# Design review of a nanobody against PqqA binding protein

Target, PqqA binding protein from Pseudomonadaceae (possibly a single domain of it): MSGLTGTPDMTTLTSHHVPMIRRGFRLQFEPAQGCHVLLYPEGMIKLNDSAGEILQQVDGKRSVAEIIDNLHQRFPDVPGIDEDILAFIEVAHAQFWIELR

Starting nanobody (VHH, 119 residues): QVQLQESGGGLVQAGGSLRLSCAASGFSFGLNSIGWYRQAPGKEREFVAWIYFNGKTNYADSVKGRFTISRDNAKNTVYLQMNSLKPEDTAVYYCARERGFVLDDDFYWGQGTQVTVSS

In silico complex, binder last:
């Protein structure tokens, strides 16, 4: 996965952005796999446990700050969770799984 | 760079105990799942124990009830407490960590620490 980016993305992620799963992707739990997946017309992406937890919070209504607050409450013993959530959102945005509003 | 440093290996008599540590650096530890594999001479590397970011654990059948994995997120360290050791547990023990957010077969690997259990 090389790459990021021949094209500058002038959007700097902030805590008041509201992420939304892009049209063409659907988050779904796959019982046979025991994990969440992102379904799209040509296939699926199998998510690890943390990506699944974060994407379940992404509904086009919650801001990044609200997502962080919710996950901090669910996982209070995980230090640095803010940084990990931001890192995931940047990856998901770069991969076109989500958009930022 | 992600780095994993194992320690705590050594020589121990059967029935004894050892505690392995894996110190992680070069990344935030919080949302990572991490664990232990081992490799005996002439054998393939095999799964031993795993701890998810949320504290859930999983063990190979051969070590259930004898080994306990735990994590200290503040110290970026994962531990493997090994009790009731058997000669069959002799191996190089490797720390392993997930590479990203997509399920992927490849891990970051430590250098390994030798555990030798004498009969």
């Amino acid at each position: 996965m090389s790459g990021l980016t021949g094209t500058p993305d002038m959007t700097t992620l902030t805590s008041h952005h509201v992420p939304m799963i892009r049209r063409g992707f659907r988050l779904q739990f796959e019982p046979a796999q025991g994990c969440h997946v992102l379904l799209y017309p040509e296939g699926m992406i199998k998510l690890n446990d943390s990506a699944g937890e974060i994407l379940q919070q992404v509904d086009g209504k919650r801001s990044v700050a609200e997502i962080i607050d919710n996950l901090h409450q669910r996982f209070p013993d995980v230090p640095g969770i803010d940084e990990d959530i931001l890192a995931f959102i940047e990856v998901a945005h770069a991969q076109f799984w989500i958009e930022l509003r | 760079q992600v780095q994993l440093q194992e320690s705590g290996g050594g020589l121990v008599q059967a029935g004894g105990s050892l505690r392995l540590s894996c110190a992680a650096s070069g990344f935030s530890f919080g949302l990572n799942s991490i664990g232990w594999y081992r490799q005996a001479p002439g054998k393939e590397r095999e799964f031993v124990a795993w701890i998810y970011f949320n504290g859930k654990t999983n063990y190979a059948d051969s070590v259930k009830g004898r080994f306990t994995i735990s994590r200290d997120n503040a110290k970026n360290t994962v531990y493997l407490q090994m009790n009731s050791l058997k000669p069959e547990d002799t191996a190089v023990y490797y720390c392993a960590r997930e590479r990203g957010f997509v399920l992927d077969d490849d891990f970051y690997w430590g250098q390994g620490t030798q555990v030798t259990v004498s009969s």

The site combined helical surfaces around target S50, F75, D84 and F88 with a strand, I45 to L47, that led into N48. In the starting model, the binder's CDR1 and CDR2 lay against the helical part, while CDR3 formed backbone hydrogen bonds with target K46 and N48. Residues are numbered sequentially along each chain, without an antibody numbering scheme.

All structures and binding outcomes here came from computational prediction, and none was measured. Each mutant was built on and compared with the baseline, meaning the best design up to that point.

Mutant 1. The substitutions were F to I at position 29 in CDR1 and F to R at position 101 in CDR3. F29 had no stable contact, while F101 rested on target A51 and F88 and paired its backbone with N48. The mutant ranked far lower and was dropped. It had no reliable pose, so the cause was uncertain, although a charged arginine would be a poor match for that nonpolar patch.

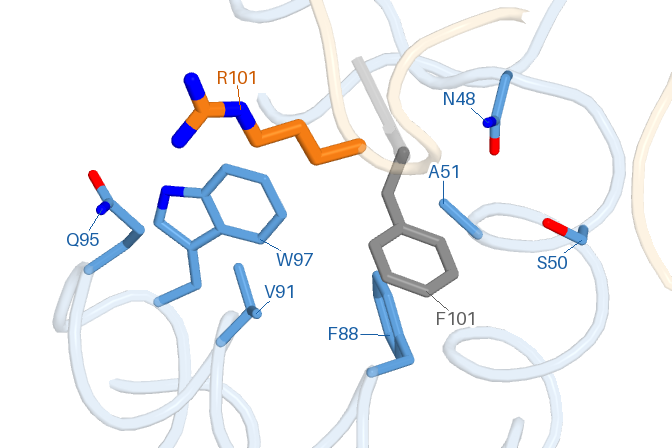
F to R at position 101 near target A51, F88 and V91, with the old side chain in gray, the new one in orange and target residues in blue. Here and below, any dashes link polar atoms that lie close in one sampled model; the text follows the consensus of the predictions, so the two can differ.

Mutant 2. L to R at position 31 in CDR1 was paired with F to H at position 101. L31 had lain against target S50, I81 and D84, and F101 against A51 and F88. Computed binding went down sharply, and the baseline stayed. The binder could not be placed with confidence. Two hydrophobic contact residues had become polar together, and either could have been responsible.

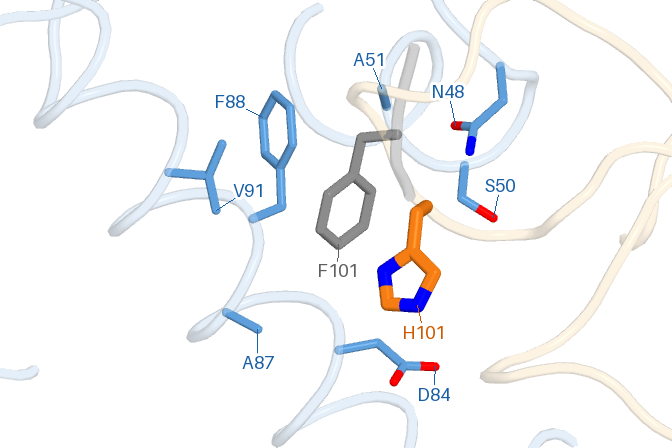
F to H at position 101, with target N48, A51 and F88.

Mutant 3. This mutant combined S to L at position 28 in CDR1 with G to L at position 100 in CDR3. S28 had only grazed target P79, G80, E83 and D84, and the G100 backbone had hydrogen-bonded to target N48. It came out far behind in the prediction and was discarded. Leucine may have been hard to fit beside target N48, but there was no dependable pose to confirm this.

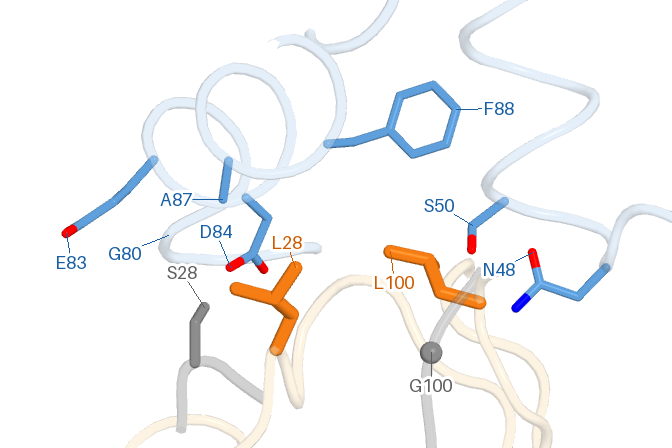
G to L at position 100 and S to L at position 28, with target N48, G80 and D84.

Mutant 4. S to R at position 28 accompanied F to L at position 101. The serine had brushed the region around target G80, and the phenylalanine had covered target A51 and F88. The pair was predicted to diminish binding and was not kept. R28 formed salt bridges with target E83 and D84 and bonded to the G80 backbone. L101 kept the backbone pairing and touched target F88 and V91, but left A51. The new salt bridges may have been worth less than the lost aromatic ring.

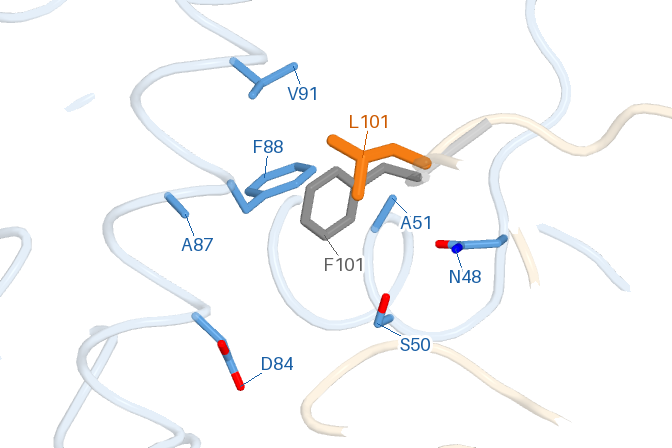
F to L at position 101, with target A51, F88 and V91.

Mutant 5. The changes were F to D at position 29 and F to Y at position 53 in CDR2. F29 had lacked a steady partner, whereas F53 had pressed against target D49, S50, E53 and F75. The mutant ranked far below the baseline, which was retained. No trustworthy pose emerged to explain it. Aspartate might have disturbed the shape of CDR1, or the added hydroxyl might have fitted poorly.

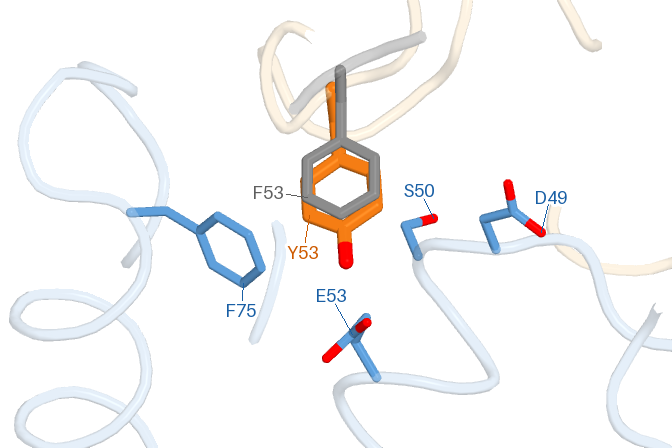
F to Y at position 53, with target D49, S50, E53 and F75.

Mutant 6. CDR1 received G to M at position 30 and L to H at position 31. G30 had skimmed target V78, P79 and D84, while L31 had touched target S50, I81 and D84, with backbone hydrogen bonds to S50 and D84. Computed binding went down, and neither substitution was kept. M30 settled on target V78 and D84. H31 bonded to target D84 and, through its backbone, N48, but gave up S50 and I81. Losing the nonpolar contact with I81 plausibly contributed.

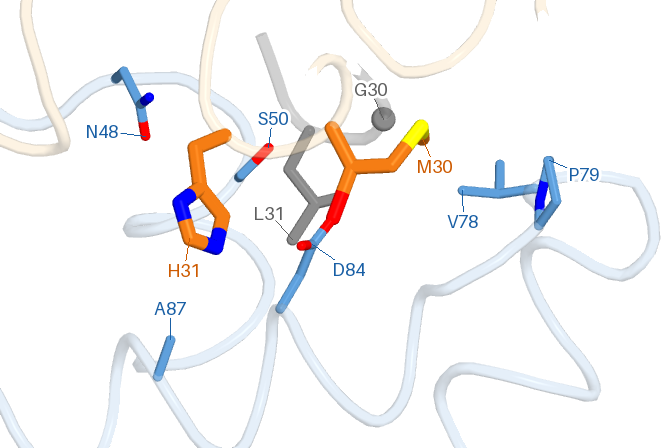
L to H at position 31 and G to M at position 30, with the old binder laid onto the new pose near target N48, V78 and D84.

Mutant 7. G to R at position 30 came with L to F at position 31, again replacing the glycine near target V78 and the leucine on target S50, I81 and D84. The prediction put this mutant far behind, leaving the baseline in place. F31 preserved the leucine's contacts and added target I54, while R30 made only a backbone hydrogen bond to target D84. These contacts did not explain the loss, though the loop may have needed the flexibility of glycine.

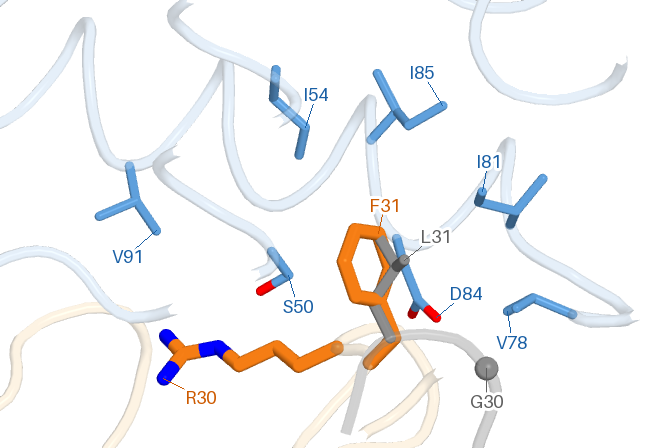
L to F at position 31 and G to R at position 30, with target S50, I54, I81 and D84.

Mutant 8. N to P at position 54 in CDR2 was combined with E to A at position 98 in CDR3. N54 had touched target F75, and E98 had hydrogen-bonded to target N48. Computed binding fell steeply, and the pair was dropped. The model found no convincing placement. Proline could have distorted CDR2, and alanine could not supply the side-chain hydrogen bond, but the two effects were not separable.

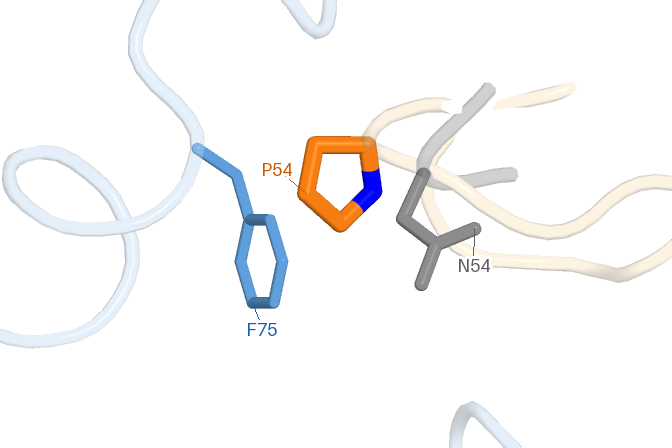
N to P at position 54, with target F75.

Mutant 9. The substitutions were L to F at position 31 and F to L at position 53. L31 had contacted target S50, I81 and D84, and F53 had contacted target D49, S50, E53 and F75. The mutant ranked higher and became the baseline, carrying both forward. F31 spanned target S50, E53, I54, F75 and I81. L53 stayed on target D49, S50 and F75 and added a backbone hydrogen bond to D49. Binder S33 also bonded to D49, while binder N54 lost its contact with F75. A smaller residue at 53 may have let the ring at 31 fill the space between the helices, although neither change was tested alone.

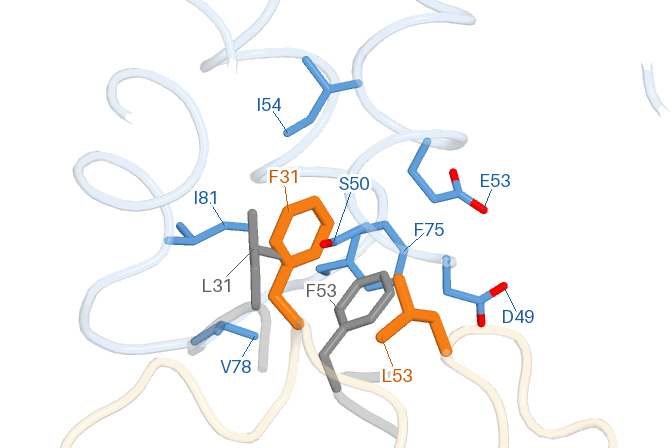
L to F at position 31 and F to L at position 53, with target D49, I54, F75 and I81.

Mutant 10. CDR3 received E to D at position 98 and L to S at position 103. E98 by then only brushed target N48, while L103 lay across target C35, K46, L47 and N48. This mutant came out behind in the prediction and was set aside. D98 hydrogen-bonded to target N48. S103 kept the backbone pairing with target K46 and bonded to the L47 backbone, but its packing shrank to K46 alone. Serine was probably too short to cover the strand.

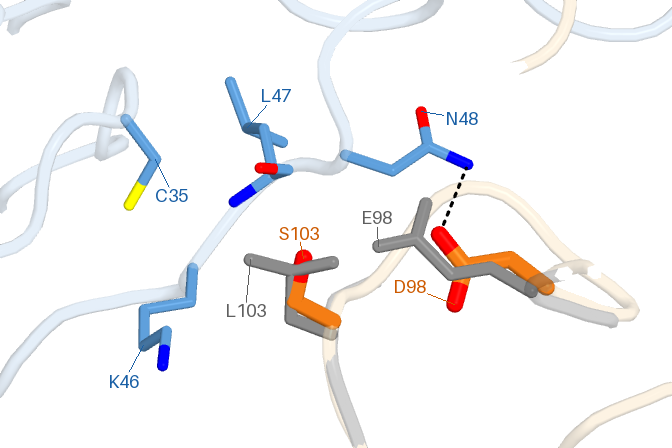
L to S at position 103 and E to D at position 98, with target C35, K46, L47 and N48.

Mutant 11. Y to R at position 52 in CDR2 was joined by L to Q at position 103. Y52 had made glancing contact with target D49, and L103 had covered target C35 and K46 to N48. Computed binding was essentially unchanged, so the baseline stood. R52 formed a salt bridge with target D49 and bonded to the target G34 backbone, but binder L53 lost its bond to D49. Q103 lay along target K46 and L47 and bonded to both backbones. Gains and losses may have cancelled, with glutamine long enough to replace part of the leucine's surface.

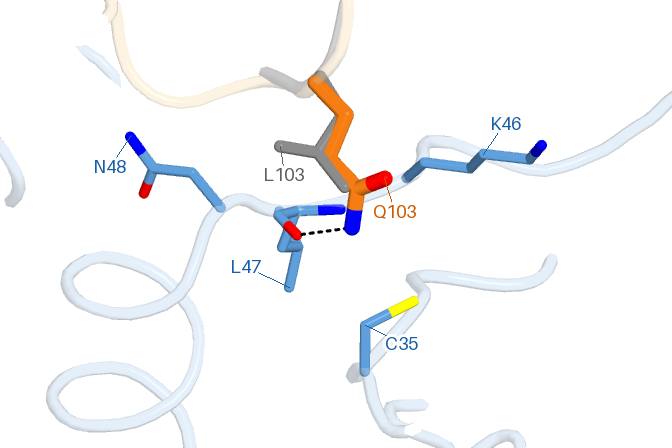
L to Q at position 103, with target C35, K46, L47 and N48.

Mutant 12. This mutant carried G to D at position 100 and L to S at position 103. G100 had bonded to target N48 through its backbone, and L103 had rested on target C35 and K46 to N48. It ranked far lower and was not pursued. Both positions kept their backbone hydrogen bonds, but S103 touched only target K46. The drop exceeded that of mutant 10, which shared the serine, suggesting an added cost from a charge at 100 that found no partner.

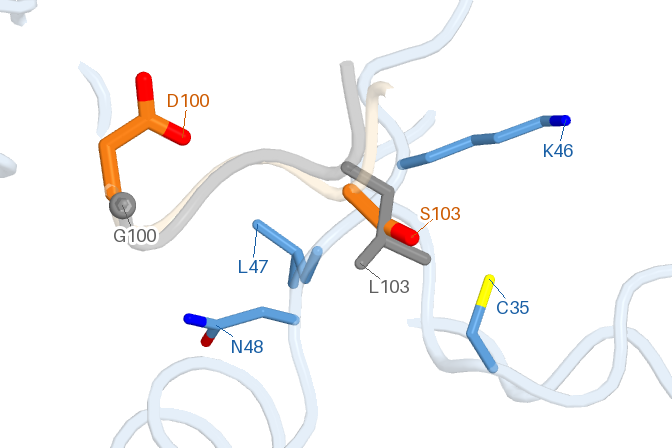
L to S at position 103 and G to D at position 100, with target C35, K46, L47 and N48.

Mutant 13. G to A at position 30 accompanied F to Y at position 31. G30 had just reached target V78, and F31 had sat among target S50, E53, I54, F75 and I81. The pair was predicted to diminish binding greatly and was dropped. Y31 touched target S50, I81 and D84, losing E53, I54 and F75, and the A30 backbone bonded to D84. Binder F29 gained contact with target A87, and binder N32 with target N48. Either the hydroxyl or the loss of glycine may have shifted the ring out of its hydrophobic seat.

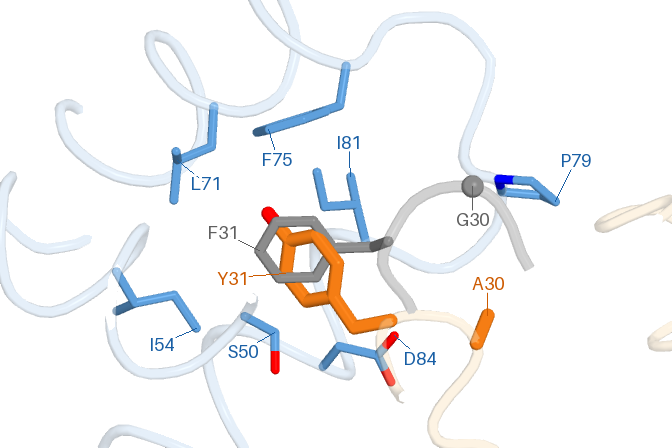
F to Y at position 31 and G to A at position 30, with target I54, F75, I81 and D84.

Mutant 14. The changes were S to E at position 28 and V to Y at position 102 in CDR3. In this baseline, S28 touched target G80 and hydrogen-bonded to D84, while V102 met target I45 and W97. Computed binding went far down, and the baseline held. E28 scarcely reached target D84. Y102 kept the valine's partners, but binder L103 lost its packing against target L47 and N48, while binder F31 picked up target V78 and D84. Repulsion between the acids and crowding along the strand were both plausible causes.

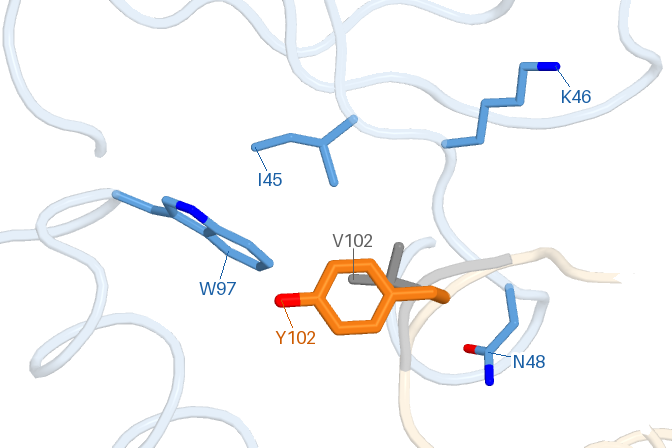
V to Y at position 102, with target I45, K46, N48 and W97.

Mutant 15. G to T at position 100 was paired with F to Y at position 101. Both old residues had made backbone bonds to target N48, and F101 had by then spread over target A51, A87, F88 and V91. The mutant ranked about level with the baseline and did not replace it. Both bonds survived, and Y101 retained all of that patch except A87. The patch appeared to accept either six-membered aromatic ring, and glycine was evidently not essential at 100.

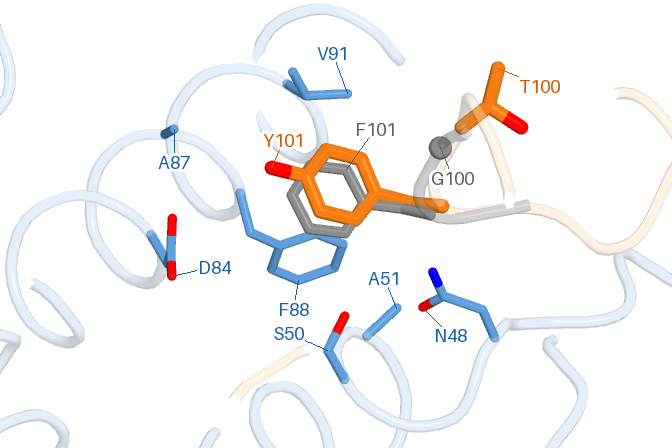
F to Y at position 101 and G to T at position 100, with target N48, A51, F88 and V91.

Mutant 16. F to T at position 31 came with F to Q at position 101. The first ring had contacted target S50, E53, I54, F75 and I81, and the second target A51, A87, F88 and V91. The mutant finished far behind in the prediction and was discarded. Its pose was unresolved, probably because smaller polar side chains could not replace the rings on two largely hydrophobic patches.

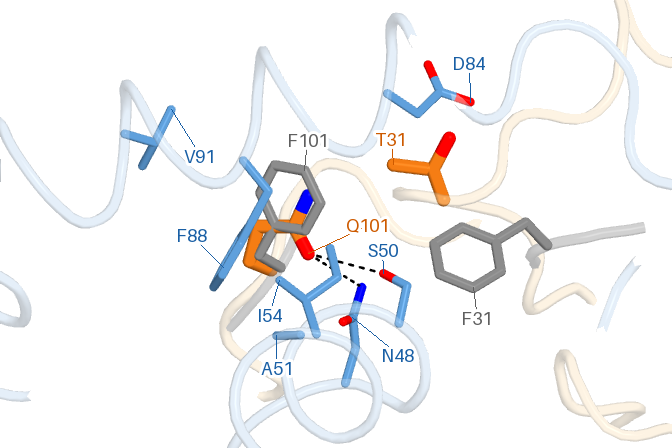
F to Q at position 101 and F to T at position 31, with target A51, I54, F88 and V91.

Mutant 17. The substitutions were N to R at position 54 and F to Y at position 101. N54 no longer had a stable contact, and F101 lay on target A51, A87, F88 and V91. The pair was predicted to boost binding and became the baseline. R54 formed a salt bridge with target E53 and leaned on F75, despite the like charge of target R74 nearby. Y101 made the same contacts as in mutant 15, and binder S28 gained a bond to the target G80 backbone. Since mutant 15 had ranked level, the arginine was the likelier source of the gain, though it was never tested alone.

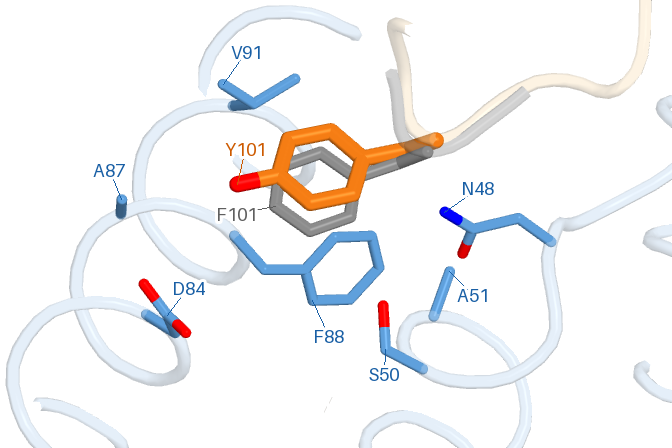
F to Y at position 101, with target N48, A51, F88 and V91.

The best design overall was mutant 17: QVQLQESGGGLVQAGGSLRLSCAASGFSFGFNSIGWYRQAPGKEREFVAWIYLRGKTNYADSVKGRFTISRDNAKNTVYLQMNSLKPEDTAVYYCARERGYVLDDDFYWGQGTQVTVSS

It differed from the start by F31, L53, R54 and Y101. It ranked far higher than the starting nanobody, and its interface was predicted with confidence.

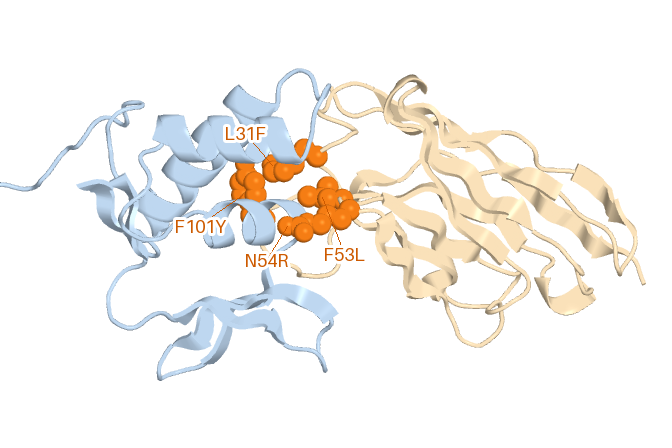
The whole final complex, with the target in pale blue, the binder in pale orange and the side chains that differ from the start as orange spheres.

The predictions favored a binder with two aromatic anchors: phenylalanine at 31 against target I54, F75 and I81, and phenylalanine or tyrosine at 101 against target A51, F88 and V91. In CDR2, they favored leucine at 53 in combination with F31, and probably arginine at 54 to reach target E53. CDR3 did best with backbone pairing to target K46 and N48, a compact valine at 102, and enough length at 103 to cover the strand, as leucine or perhaps glutamine provided. Binder S28 and S33 supplied hydrogen bonds to target D84 and D49, respectively.

The predictions disfavored mutants that replaced glycine at 30, put arginine, histidine or a smaller polar residue at either anchor, shortened 103 to serine, or placed leucine or aspartate at 100. Added salt bridges did not reliably raise computed binding. Because every mutant carried two substitutions, these preferences for single positions remain inferences.